Student: The target is the conjugal transfer protein TraJ from Enterobacteriaceae, possibly one domain of it: MVIIDPIYITHLRKIFPEISEAKLEVLTLFVYGMARKNIATLKGVSVQAVSKSLRELCDIYGVSNHDGLKTIYAIRLDLHNHLDLCS

The starting binder is a nanobody: QVQLVESGGGVVQTGDSLMLSCTVSGHTSSIKWMGWFRQTPRKQREFVAAIFRRIGLSIYGNSVKGRFTVSRDNAKNMVYLRMNSLKPEDTAVYFCAVGLSLDIPDTSGADGIYWGQGTQVTVSS

The two are predicted to dock like this:
């Protein structure tokens, strides 16, 4: 089973507070371009479980497809950086 | 062609630290990630750690969580593995690897991966 660097994931939890750490890891690996099959293998879950997590993420963030998640991720990171710099 | 040369392996005691280095040479422009795998004689090659080359994100196998750190020097095309709090179960041949796609395998055998020769790490109790 594979995990994202704990320091990095802790920072991401502040940006995406509405989802579990497990979902956030799946989201991050997906956004960085890893195929669902590879995410599934690295996380030790089925491809169906990864696809379900991505669908739930789409519902949470109001996007119609998995590629919309890449856009949401980028916007959230950019907005968070802007707010931090201004505060 | 890409060539990888590992260094830094050896015999250490439980609780010690060790740093592995890997020099990557040849046609390196397409490399997406650099990382480390390890293998014992009776098991498949196990993923240890990787770092995405462009963005610097690191991922780790659960067995090394909090003890190992992967890092890179893109200017020198080097990847490092700092291993702290070593245990006898960390004894293995450690392989440097680089991938040409963003997919990172959990074992050996994916296309578009180049491997080093391996370096032995032995942790005595």
């Amino acid at each position: 089973m594979v995990i994202i660097d704990p320091i990095y994931i802790t920072h991401l939890r502040k940006i995406f507070p509405e989802i579990s750490e497990a979902k956030l890891e799946v989201l991050t690996l997906f956004v960085y371009g890893m195929a669902r099959k590879n995410i599934a293998t690295l996380k030790g879950v089925s491809v169906q479980a990864v696809s379900k997590s991505l669908r739930e993420l789409c519902d949470i963030y109001g996007v119609s497809n998995h590629d919309g998640l890449k856009t949401i991720y980028a916007i959230r990171l950019d907005l968070h950086n802007h707010l931090d710099l201004c505060s | 062609q890409v060539q990888l040369v590992e260094s830094g392996g050896g015999v250490v005691q439980t609780g010690d630290s060790l740093m592995l280095s890997c020099t990557v040479s040849g046609h390196t422009s397409s490399i997406k990630w650099m990382g480390w795998f390890r293998q014992t004689p009776r098991k498949q090659r196990e993923f240890v750690a990787a770092i995405f080359r462009r963005i610097g994100l690191s991922i780790y196998g659960n067995s090394v969580k909090g003890r190992f750190t992967v890092s890179r020097d893109n200017a020198k095309n080097m990847v490092y593995l700092r291993m702290n709090s070593l245990k006898p179960e960390d004894t293995a041949v450690y392989f440097c690897a680089v991938g040409l796609s963003l997919d990172i395998p959990d074992t050996s055998g994916a296309d578009g991966i180049y491997w080093g020769q391996g370096t032995q790490v032995t942790v005595s109790s």

Numbering sequentially along each chain, where do they meet?

Tutor: The binder's CDR2 and adjoining framework lie along the target's N-terminal segment, with backbone hydrogen bonds to M1, I3 and D5. CDR2 also packs against target Y8 and Y32, while CDR3 covers G33 to A35, N38 and T41. All structures and outcomes here come from computation, not experiment.

Student: How does the binder fare with I55T+L102G+I104V?

Tutor: It ranks far better and becomes the incumbent. In CDR2, T55 keeps isoleucine's packing against target Y32, and its hydroxyl adds a hydrogen bond. In CDR3, G102 gives up leucine's packing on target G33, while V104 stays against M34 but loses a backbone hydrogen bond to N38. Framework contacts shift too, and no single substitution can take the credit.

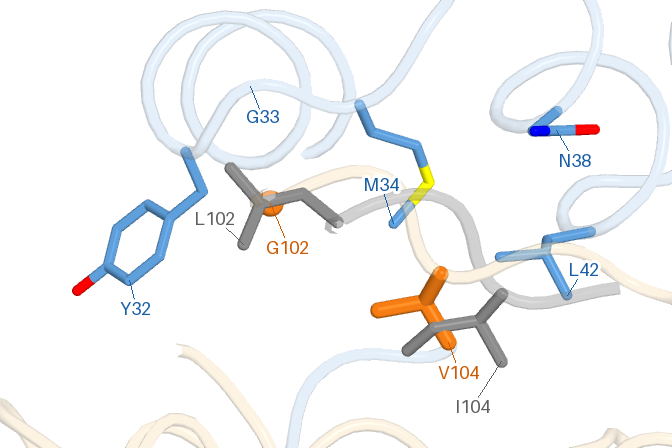
I104V and L102G near target Y32, G33, M34 and N38, with old side chains gray, new ones orange and target residues blue. Each close-up shows one of several predicted models, with close polar atoms joined by dashes; some don't hold up in repeat predictions, and the text doesn't count them.

Student: What about I59L+D103Y?

Tutor: This candidate ranks far worse, with no reliable binding pose. In the incumbent, I59 packs against target I4, and D103 hydrogen-bonds to N38 and the A35 backbone. Tyrosine probably cannot replace that compact acceptor, though the change at 59 may also matter.

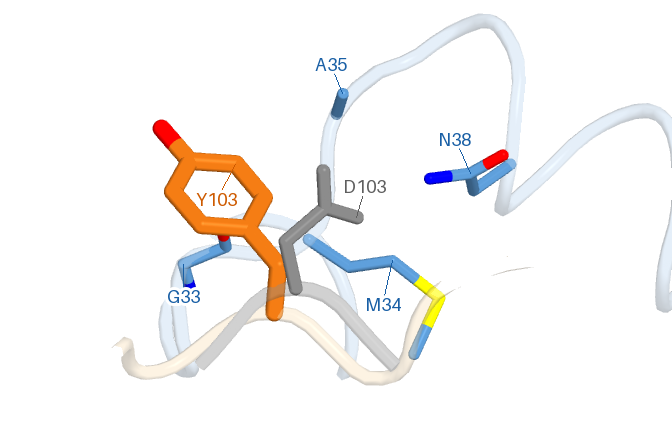
D103Y, laid onto the earlier pose, near target M34, A35 and N38.

Student: And S58P, in CDR2?

Tutor: It underperforms in silico. Proline retains serine's backbone hydrogen bond with target D5 and adds packing on D5 and Y8, so the contacts don't explain the drop. Its ring may constrain the backbone unfavorably.

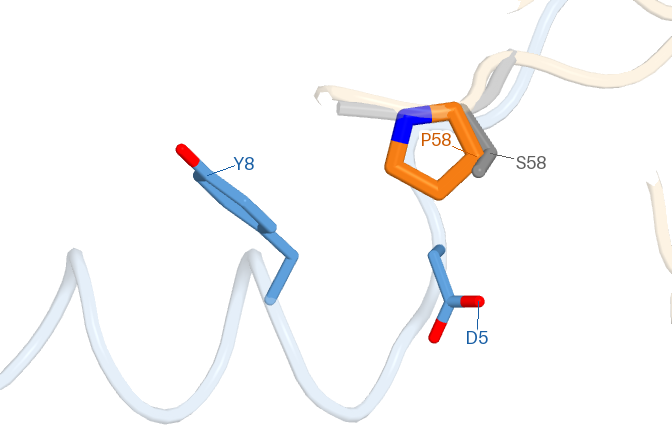
S58P beside target D5 and Y8.

Student: What does G56E+L57V do?

Tutor: It ranks far below the incumbent, and its placement is uncertain. G56 normally makes a backbone hydrogen bond to target Y8, while L57 packs against I4 and Y32. Glutamate may crowd that close approach, or the shorter valine may fall short.

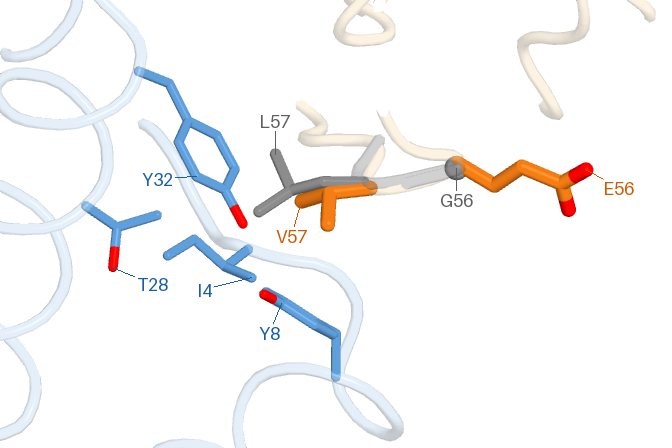
L57V and G56E near target I4, Y8, T28 and Y32.

Student: How about S58P+V104I+D106A?

Tutor: The combination ranks worse. P58 behaves as before, I104 regains the backbone hydrogen bond to target N38, and A106 only grazes T41, where aspartate packs. Binder T55 also loses its hydrogen bond to target Y32. Proline alone already underperforms, so the other substitutions are hard to judge.

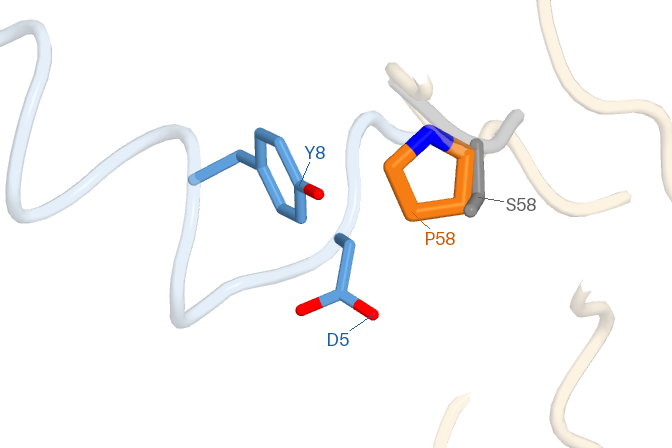
S58P next to target D5 and Y8.

Student: And S58Y?

Tutor: It underperforms by a wide margin in silico, yielding no trustworthy pose. Serine's backbone pairs with target D5, and I infer that a large aromatic ring is poorly accommodated beside that pairing.

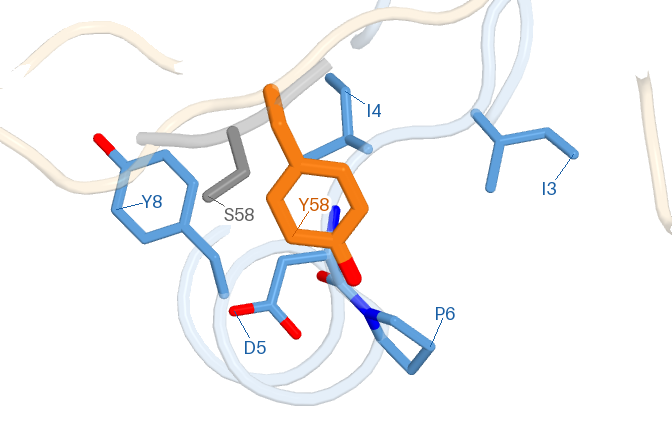
S58Y near target I3, I4, D5, P6 and Y8.

Student: What happens with F52L+V104L?

Tutor: The ranking is far worse, and the prediction settles on no dependable complex. The incumbent's F52 rests against target Y32, and V104 against M34. Both replacements are hydrophobic, so losing the aromatic ring or changing the branching could be responsible.

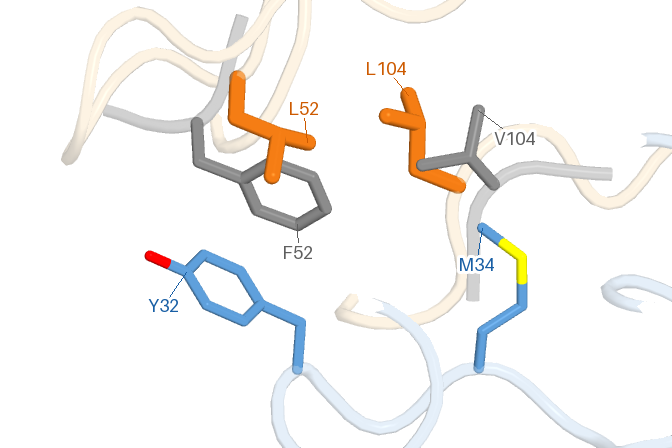
V104L and F52L near target Y32 and M34.

Student: What about D106S, in CDR3?

Tutor: It outperforms in silico and is the new incumbent. Aspartate only packs against target T41. Serine keeps that contact, reaches L42, and hydrogen-bonds to N38 through both backbone and side chain. A small, neutral polar residue seems to suit this helix surface better.

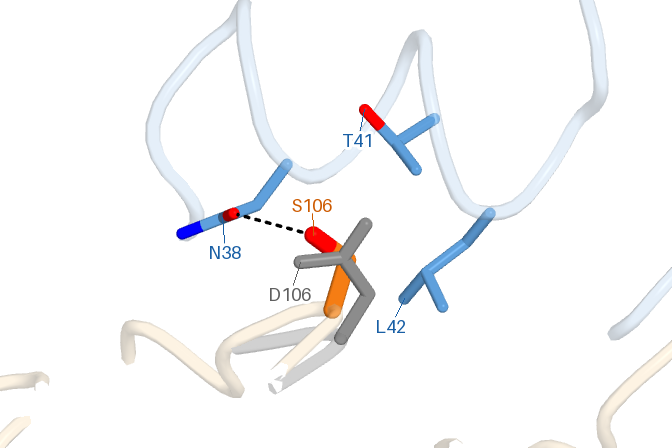
D106S beside target N38, T41 and L42.

Student: How does S58H+G102R compare?

Tutor: It ranks far worse. In this incumbent, S58 also makes a side-chain hydrogen bond to target D5. Histidine trades that for packing, though the backbone bond survives. R102 finds no lasting partner where glycine brushes target Y32 to M34. Binder G56 and S106 also lose their backbone bonds to target Y8 and N38, respectively.

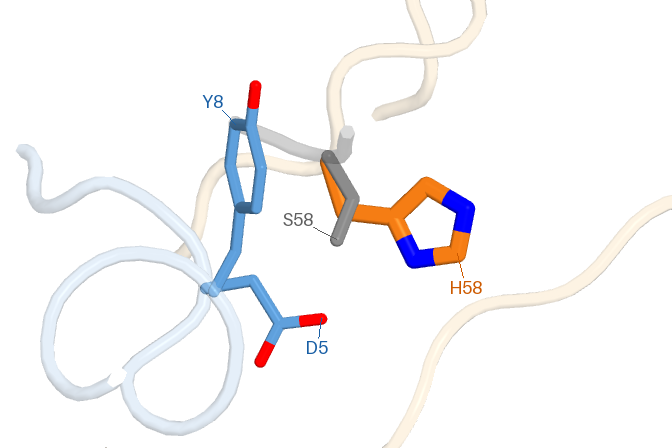
S58H beside target D5 and Y8.

Student: And G102D alone?

Tutor: That ranks worse. Aspartate packs against target Y32, which glycine hardly reaches, but CDR2 loses hydrogen bonds to target Y8 and D5 and packing on I4. A side chain here may nudge the binder out of position, costing more than it adds.

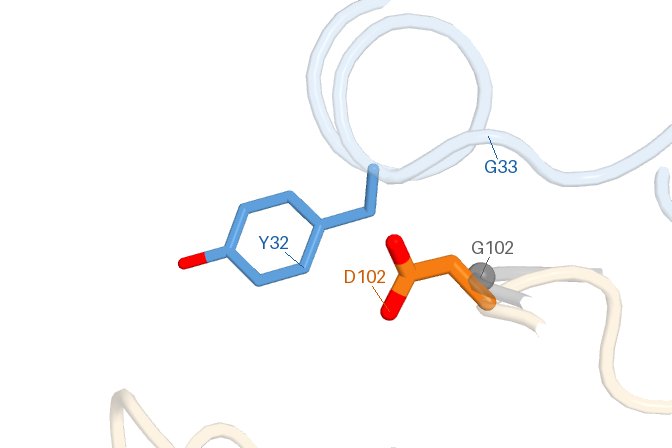
G102D near target Y32 and G33.

Student: What comes of G56E+L57Y+S58E?

Tutor: It heavily underperforms in silico, without a credible pose. These positions supply hydrogen bonds to target Y8 and D5, plus leucine's packing among I4, Y8 and Y32. Added bulk could disrupt that fit, and the glutamates might repel target D5.

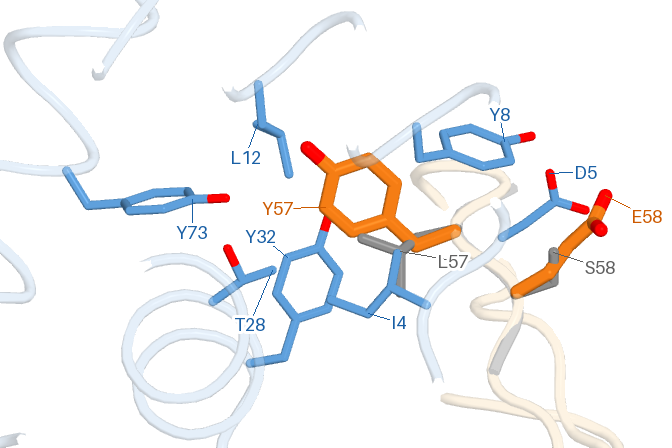
L57Y and S58E, laid onto the earlier pose, near target I4, D5, Y8 and Y32.

Student: And P105H+A110G, in CDR3?

Tutor: This candidate ranks better and takes over as incumbent. H105 packs against target N38, which proline only skims, and binder D103 now packs there too. Position 110 has no persistent target contact either way, though glycine could alter the loop's flexibility. Binder S106 loses its hydrogen bonds to target N38 and its T41 contact, so those appear dispensable. The two substitutions' contributions can't be separated.

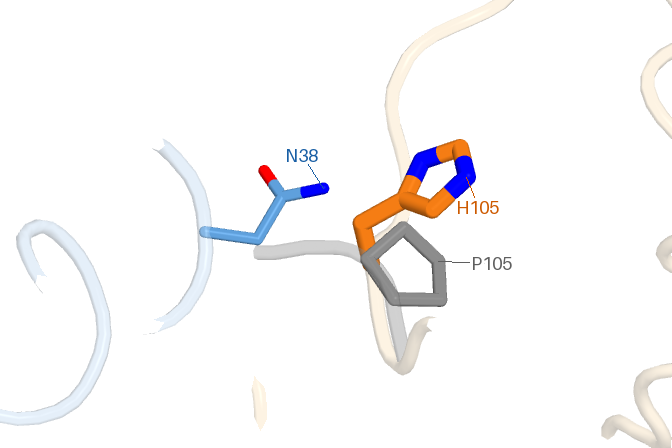
P105H beside target N38.

Student: What about T55I+H105P?

Tutor: Restoring these starting residues ranks far worse. I55 still packs against target Y32 but cannot hydrogen-bond to it, and P105 largely lets go of N38. Binder S106 regains packing on target T41 and L42, evidently without compensating. Either reversion, or both, could matter.

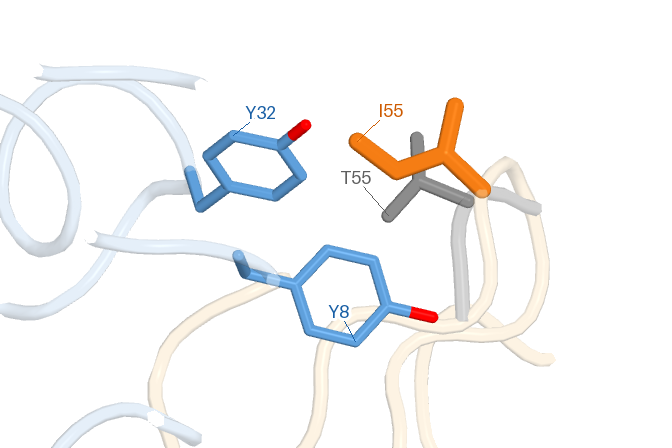
T55I near target Y8 and Y32.

Student: And T55I+L57M?

Tutor: It underperforms the incumbent in silico. Position 55 again loses its hydrogen bond to target Y32. M57 keeps leucine's contacts with target I4 and Y8 but exchanges Y32 for T28, and binder S58 loses its side-chain bond to D5. Both candidates restoring I55 rank lower, which supports threonine without isolating its effect.

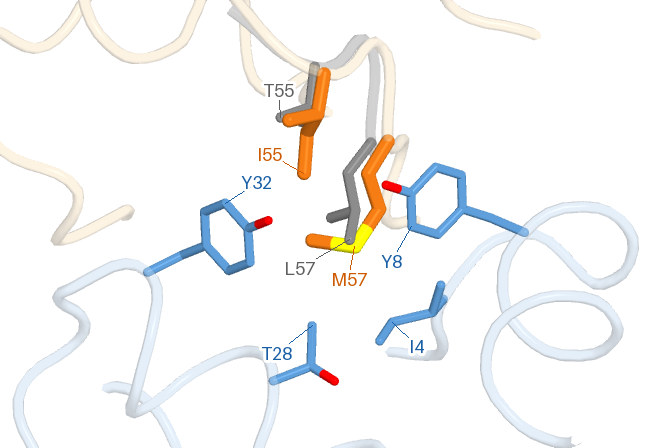
L57M and T55I near target I4, Y8, T28 and Y32.

Student: How does F52I+L57T+S58L fare?

Tutor: It ranks far lower, and no pose is convincing. It removes the ring against target Y32, puts a smaller polar residue into leucine's hydrophobic niche, and takes away the hydroxyl that bonds to target D5. Any of these could contribute.

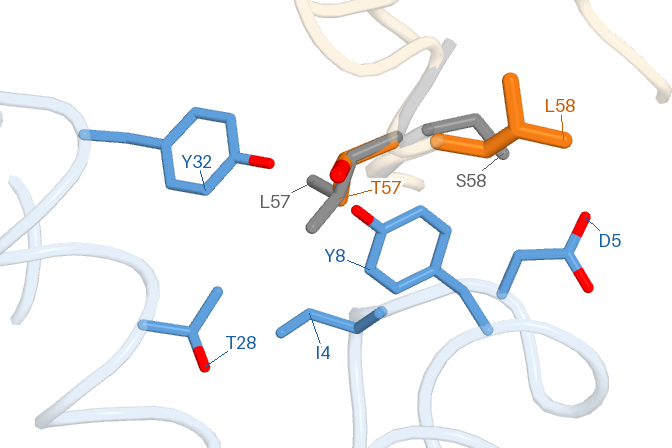
L57T and S58L, laid onto the earlier pose, near target I4, D5, Y8 and Y32.

Student: And L57I+S58R+G102L?

Tutor: This ranks far worse, with its binding mode unresolved. Isoleucine reshapes the side chain among target I4, Y8 and Y32, arginine replaces the small serine at D5, and leucine adds bulk near G33. Arginine could in principle pair with D5, but no benefit shows in this combination.

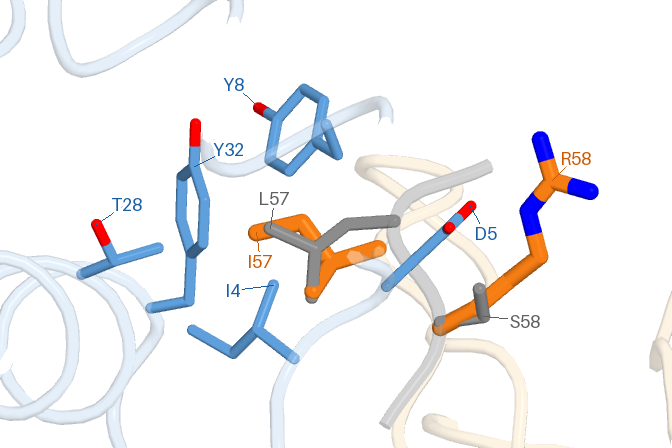
L57I and S58R near target I4, D5, Y8, T28 and Y32.

Student: Which design is best overall?

Tutor: The one carrying I55T+L102G+I104V+P105H+D106S+A110G. It ranks far better than the start, with a confidently predicted interface: QVQLVESGGGVVQTGDSLMLSCTVSGHTSSIKWMGWFRQTPRKQREFVAAIFRRTGLSIYGNSVKGRFTVSRDNAKNMVYLRMNSLKPEDTAVYFCAVGLSGDVHSTSGGDGIYWGQGTQVTVSS

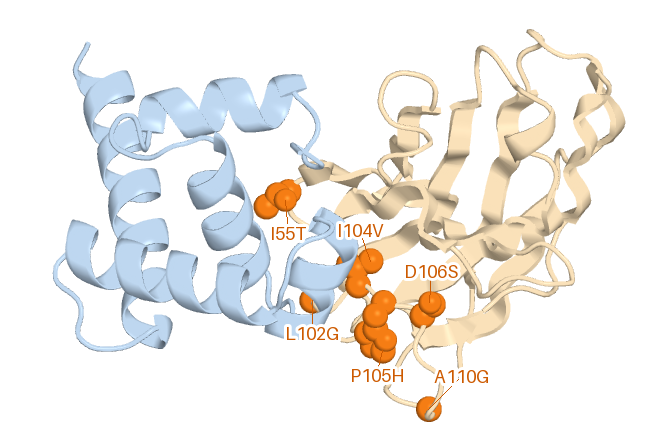
The final complex, with the target pale blue, the binder pale orange and side chains that differ from the start as orange spheres.

Student: So what does this target want from a binder?

Tutor: The predictions favor backbone pairing of binder S58 and Y60 with target D5 and I3, with a small hydroxyl side chain at 58. They favor hydrophobic packing from binder L57 among target I4, Y8 and Y32, and from I59 against I4 and L29. Target Y32 takes an aromatic neighbor at binder 52 and a hydrogen-bonding threonine at 55.

In CDR3, they favor glycine at 102, aspartate at 103 bonding to target A35 and N38, valine at 104 against M34, histidine at 105 against N38, and serine over aspartate at 106. Several of these preferences rest only on combined substitutions.

The clearest things to avoid are proline or tyrosine at binder 58 and aspartate at 102, each of which underperforms alone in silico. Every candidate replacing binder F52, G56 or L57 also ranks worse, so the predictions favor leaving that part of CDR2 intact.